The target is an Asp23/Gls24 family envelope stress response protein from Eubacteriales.

Target sequence: MADRKDYLVQSLENGNIWISEEVIASIAALAVRDVDGVYGLSTSATLDLGNIIGKKNLRRGIKVNIDGEKIDISCNLVVKYGEAVMDIAKQVQEAINSEVTSMTGITPNKININVCGVATPKTATK

Starting minibinder sequence: PPRLRFYLDDRGRPFLTMPDGVRLYIDPDIELRDGDRVPAIAEFVNRKGDGLFAPVRFRYRAP

Here is the predicted structure of the unmutated complex.
Amino acid sequence: MADRKDYLVQSLENGNIWISEEVIASIAALAVRDVDGVYGLSTSATLDLGNIIGKKNLRRGIKVNIDGEKIDISCNLVVKYGEAVMDIAKQVQEAINSEVTSMTGITPNKININVCGVATPKTATK
Amino acid sequence: PPRLRFYLDDRGRPFLTMPDGVRLYIDPDIELRDGDRVPAIAEFVNRKGDGLFAPVRFRYRAP
């Protein structure tokens, strides 16, 4: 169990495949990209315009930890101005869960969405 | 007889199928023995039909 390979193992009829944390992050990014109300992700827990990742590179703002068969996913979410923050966070969590399950057949153990800020009209114009 | 059945996609690329329709692309000329580990490309597809091609490691298991 403590064998750190940074891979999710999927059992198949012809054998096994190992899926990297980067691949899982890419799948999660597809899910986040499609949620209306998401401004972007942040590389830190505090909102800083220099740390905001736009929708083209969202996988860089998604952290994945694979421990045996457990997938833990987290990100720092920046919500668009005028949105219901908690509703957007729930939609992101649900979207990631659904996308990862659909594409890999493995359901994430934990999906932590840290809402670190809301893009204001001043932030959005920058 | 060989246990691997390759199919061709729309572009003539050989792949192996999985129970859930996931496609696994490996070198079709590779000779696999039970337990061999090889690099491969998997195509993951969501229910909307969006696909992601990603590198994976494949360990072959003979029937």

Every structure and every change in binding described here is computed, not measured.

## Round 1: K48Y

What happens when K48, in a binder loop, becomes tyrosine?

Prediction: K48Y comes out behind the starting design, which remains the parent, the best design so far. The lysine forms a salt bridge with target D34, and a neutral tyrosine cannot supply that charge. This may explain the loss, although the variant cannot be placed reliably on the target.

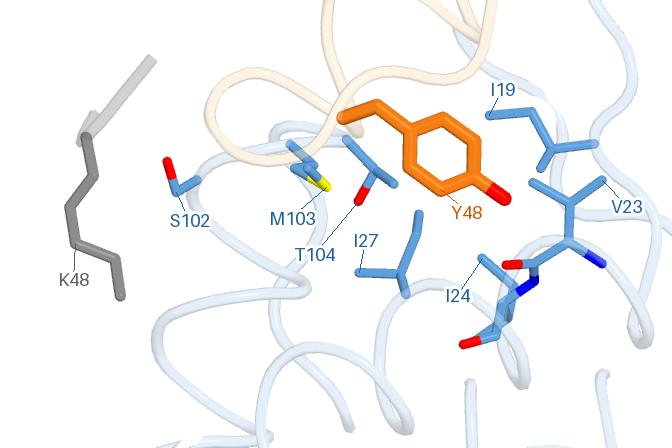
K48Y laid onto the parent's pose, with the old side chain gray, the new one orange and target residues, including V23, I27 and M103, blue. Throughout, dashed lines are the polar contacts of just the one model drawn; the discussion ignores those that don't recur across predictions.

## Round 2: F58L and R61S

How does the binder fare with smaller side chains near its C terminus, F58L and R61S?

Prediction: Predicted affinity is lower, and neither swap is kept. Binder F58, in strand 5, rests against target N14, G15 and I17, while R61, in the following loop, pairs its backbone with target N14. Leucine may cover that surface less well than a ring, but the new contacts are uncertain and either swap could be responsible.

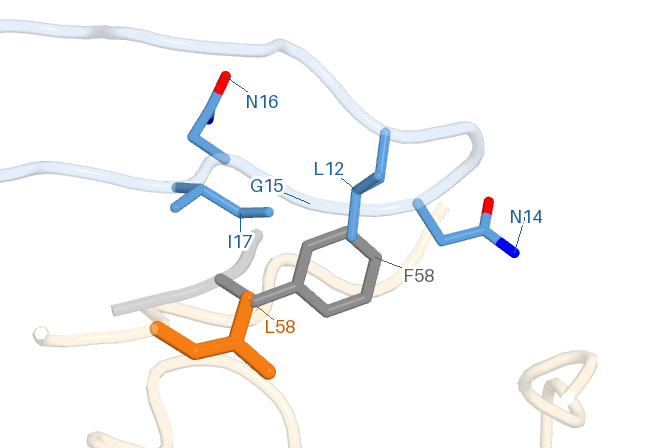
F58L beside target L12, N14, G15, N16 and I17.

## Round 3: F44M and Y60H

Suppose two aromatic residues of the binder change together, as F44M and Y60H. What follows?

Prediction: The pair is predicted to destabilize the complex, so the parent stays. Binder F44, in strand 4, lies against the hydrophobic target residues I19 and M103, whereas Y60, in strand 5, only grazes target N14 and G15. Flexible methionine may be a poor substitute for the flat ring, though there is no dependable model of the variant and Y60H may contribute.

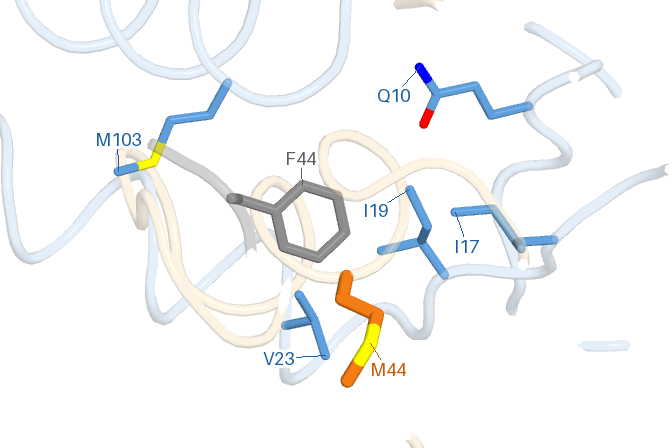
F44M overlaid on the parent's pose, near target I17, I19, V23 and M103.

## Round 4: V56R

What does a long, charged side chain do in the binder's strand 5, with V56R?

Prediction: The predicted effect is negative, and valine is retained. Binder V56 makes a hydrophobic contact with target I17. Where the arginine would settle is unclear, but it plausibly brings a charge to a nonpolar surface while replacing a branched residue well suited to a strand.

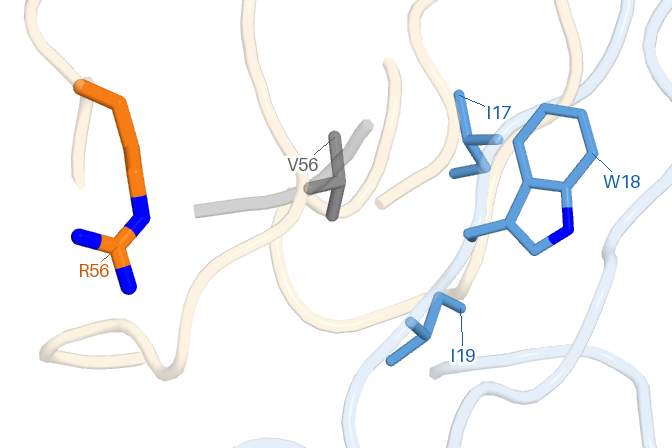
V56R set on the parent's pose, with target I17, W18 and I19.

## Round 5: L52V and V56M

And if strand 5 keeps its hydrophobic character but changes shape, through L52V and V56M?

Prediction: This variant falls behind in the prediction and is set aside. In the parent, L52 leans on target S26 and I27 in a helix, and V56 meets target I17. Valine has less reach than leucine, and methionine is longer and more flexible than valine. Shape may therefore matter as well as hydrophobicity, but the variant's contacts are unresolved.

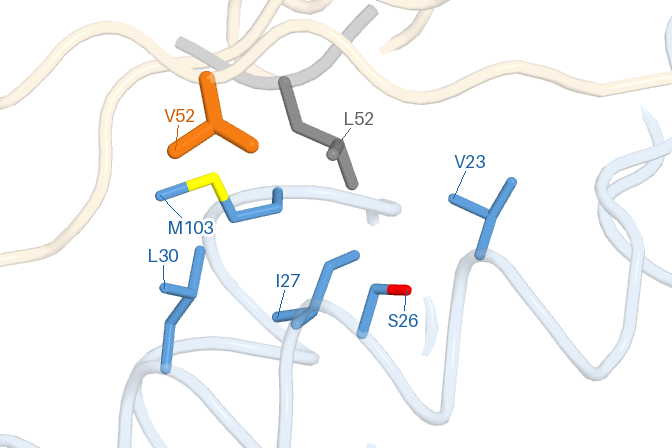
L52V among target V23, S26, I27, L30 and M103.

## Round 6: D50R and R59E

What comes of reversing two charges in strand 5, with D50R and R59E?

Prediction: The pair comes out ahead in the prediction, and both swaps enter the new parent. Binder D50 sits close to target D34, acid against acid. R50 forms a salt bridge there instead and lies against target L30, although it also approaches the positive target R33.

Binder E59 keeps the backbone hydrogen bond to target N16 and trades the arginine's packing on target W18 for hydrogen bonds to N16 and W18. Elsewhere, binder R37 meets target W18, binder R47 hydrogen-bonds to target S98, and binder F58 leaves target I17. Both the relieved repulsion and the new polar contacts could help.

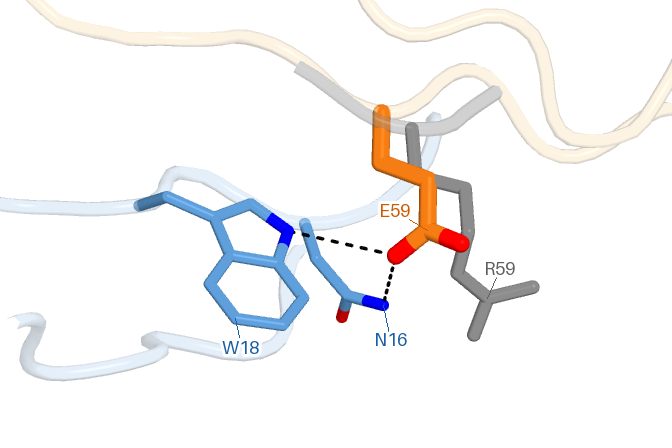
R59E with target N16 and W18.

## Round 7: F44W and R61Y

How does this parent respond to the large rings of F44W and R61Y?

Prediction: Predicted affinity is far lower, and both swaps are dropped. Binder F44 sits against target I19 and M103, where tryptophan may be too bulky. Binder R61 now touches target G15 as well as bonding to the backbone of target N14. With no trustworthy placement of the variant, crowding is only a guess.

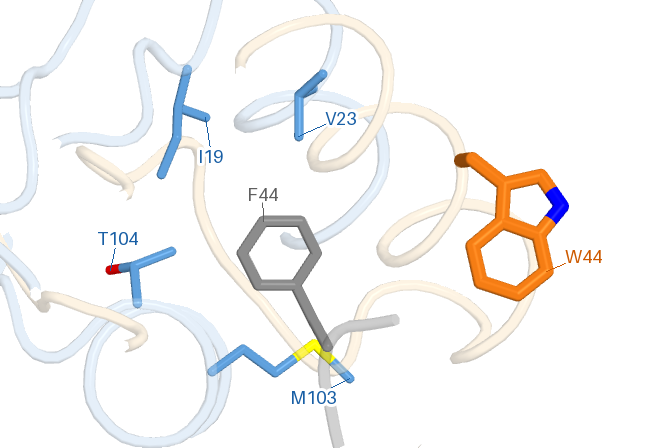
F44W superimposed on the parent's pose, near target I19, V23, M103 and T104.

## Round 8: F44V and R61I

What about branched aliphatic residues at the same positions, F44V and R61I?

Prediction: These are predicted to be severely damaging, leaving the parent unchanged. Valine may be too short to span target I19 and M103, and isoleucine may disturb the binder loop beside target N14 and G15. The bound arrangement is again uncertain. Methionine, tryptophan and valine together suggest a preference for phenylalanine at binder position 44, though each comes with a second swap.

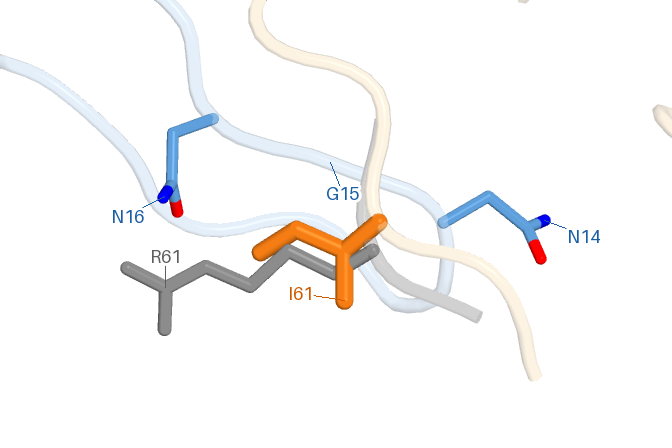
R61I next to target N14, G15 and N16.

## Round 9: T17Q and F58N

Where do two amide side chains, T17Q and F58N, leave the binder?

Prediction: It comes out far behind in the prediction, so the parent stands. Binder T17, in strand 2, scarcely reaches target N14, while binder F58 covers target N14 and G15. Losing the broad ring to a small polar group seems the likelier cause, but the variant yields no reliable structure to check this against.

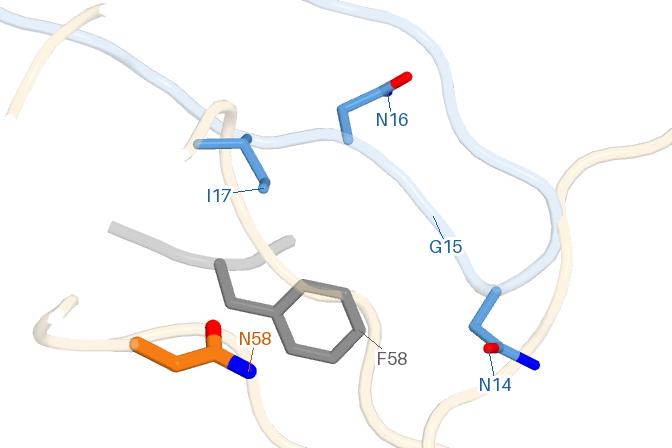
F58N placed on the parent's pose, alongside target N14, G15, N16 and I17.

## Round 10: N46R and R57I

What if strand 4 gains an arginine and strand 5 gives one up, through N46R and R57I?

Prediction: The combination is predicted to destabilize the complex greatly and is not kept. Binder N46 hydrogen-bonds to target E99 and nestles against E99 and M103. Binder R57 pairs with target W18 through its backbone, as isoleucine could in principle do too. Arginine might be expected to suit an acidic neighbour, yet it may be too long for position 46. The new contacts cannot be read with confidence.

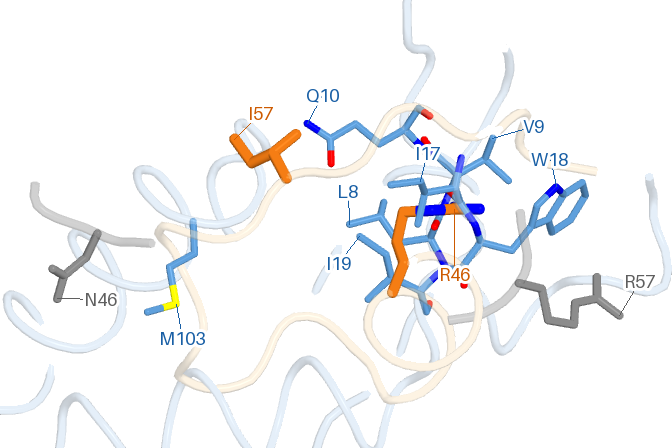
R57I and N46R laid onto the parent's pose, with target residues including Q10, W18, I19 and M103.

## Round 11: N46L and E59V

How does the complex take the exchange of polar for hydrophobic side chains in N46L and E59V?

Prediction: The predicted effect is strongly negative, and the parent is retained. Leucine cannot reproduce the hydrogen bond from binder N46 to target E99, nor can valine make the side-chain bonds from binder E59 to target N16 and W18. Either position may need its polarity or its shape, but how this variant would sit is unknown.

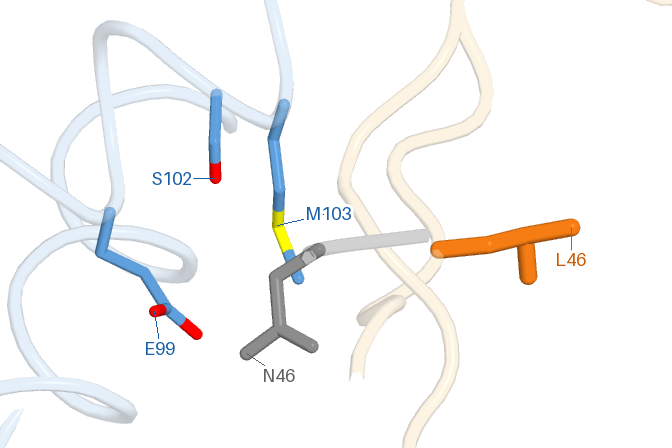
N46L overlaid on the parent's pose, by target E99, S102 and M103.

## Round 12: D20R and R57I

What happens when R57I is paired with D20R, in a binder loop?

Prediction: Together they are predicted to be advantageous, and both carry forward. Binder D20 only brushes target Q10. The longer R20 hydrogen-bonds to Q10 and to the backbone of target T104, and lies along target T104 and G105. Binder I57 keeps the backbone bond to target W18 and adds packing against target Y7 and W18, aromatic partners that suit a hydrophobic side chain.

Binder L4, F44 and E59 also gain packing on target N14, V23 and W18, respectively, while binder V56 loses target I17 and binder F58 loses target N14 and G15. Neither swap earns sole credit, but the result points to N46R as the likelier problem in round 10.

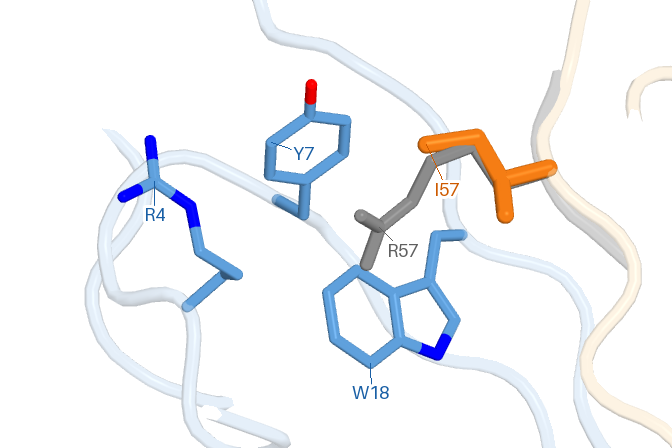
R57I with target R4, Y7 and W18.

## Round 13: F58I

What does F58I do by itself, keeping the position hydrophobic without a ring?

Prediction: Predicted affinity is much lower, so F58 stays. In this parent the ring rests on target L12, whereas isoleucine only skims target N16 and I17. Binder L4 loses target N14, binder F44 shifts from target I19 to I27, binder N46 moves its hydrogen bond from target E99 to D34, and binder K48 meets D34 too. Such widespread change suggests that the ring helps position the whole binder.

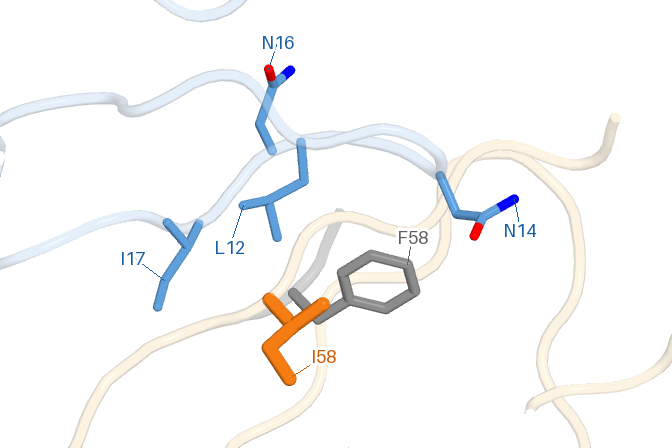
F58I near target L12, N14, N16 and I17.

## Round 14: N46D

What is the effect of N46D, which adds a charge with little change in size?

Prediction: The swap is predicted to be tolerated, about level with the parent, which keeps N46. Binder D46 still packs against target E99 and M103, but the hydrogen bond to E99 gives way to neighbouring negative charges. Meanwhile, binder R50 is no longer close to target R33, which may compensate. Set beside the arginine and leucine variants, this suggests that a compact polar shape matters more than that particular bond.

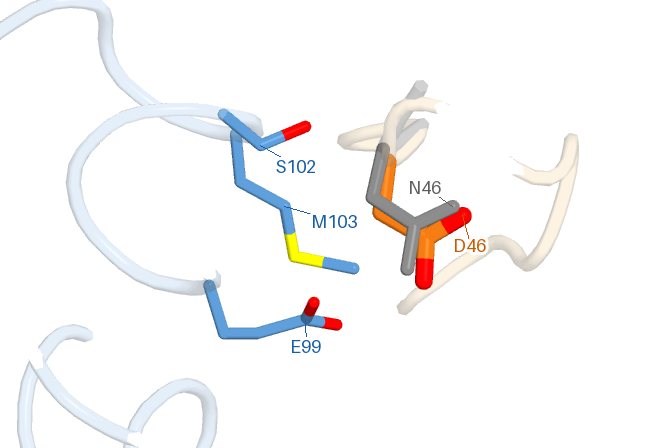
N46D beside target E99, S102 and M103.

## Round 15: P55F and I57R

How does strand 5 fare with a new ring and a returning arginine, P55F and I57R?

Prediction: The variant comes out behind in the prediction and is not adopted. Binder position 55 hardly reaches target V23 with either side chain. Binder R57 keeps target Y7 and the backbone bond to target W18, but both it and binder E59 stop packing on W18. Binder F44 also loses target I19. New contacts from binder V56 to target I17 and I19, and from binder F58 to target G15, apparently do not compensate.

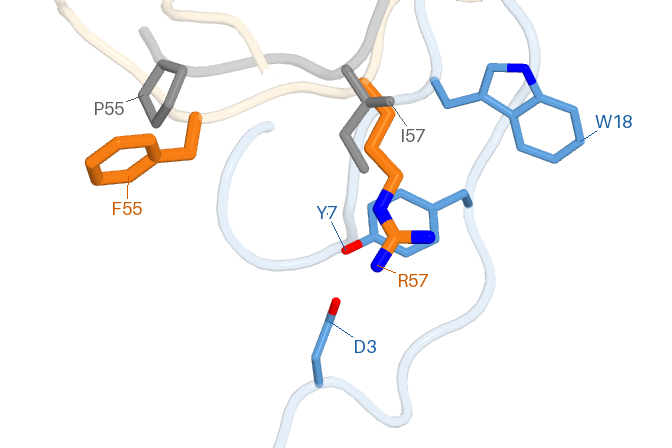
I57R and P55F, with target D3, Y7 and W18.

## Round 16: V22N

What happens when V22N puts a polar residue in the binder's strand 3?

Prediction: Predicted affinity is higher, and the swap is kept. Binder V22 makes only glancing contact with target M103, whereas N22 hydrogen-bonds to that residue's backbone. An amide can engage a backbone group as valine's side chain cannot, and with no other swap involved, this bond is the likely reason.

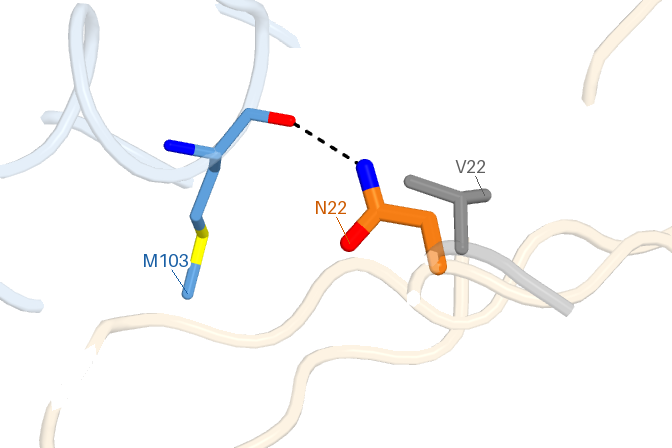
V22N next to target M103.

## What this target wants from a binder

The best design of the series carries D20R, V22N, D50R, R57I and R59E, and comes out far ahead of the start in the prediction, with a confidently modelled interface.

Its sequence: PPRLRFYLDDRGRPFLTMPRGNRLYIDPDIELRDGDRVPAIAEFVNRKGRGLFAPVIFEYRAP

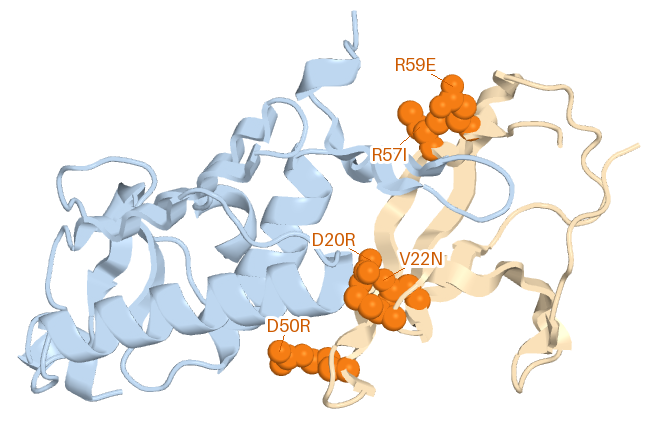
The whole final complex, with the target pale blue, the binder pale orange and the side chains that differ from the start as orange spheres.

The predictions favor a binder that pairs its backbone, at positions 57, 59 and 61, with target W18, N16 and N14, and supports that pairing with hydrophobic packing. Binder F44 covers target I19, V23 and M103, binder L52 meets target S26, I27 and L30, and binder I57 lies against target Y7 and W18. The clearest case for a ring is binder F58, beside target L12 and N14.

Around this core, they favor polar side chains with a partner in reach: asparagine at binder position 22 for the backbone of target M103, and a compact asparagine or aspartate at 46. Arginine at 20 near target T104, arginine at 50 facing target D34, and glutamate at 59 beside target N16 and W18 are also favored, though each is supported only as part of a pair.

The predictions argue against replacing F58 or putting arginine at binder position 56, and, in the starting design, against tyrosine at 48. Less directly, they discourage replacing F44, placing arginine or leucine at 46, and leaving an acid at 50 opposite target D34.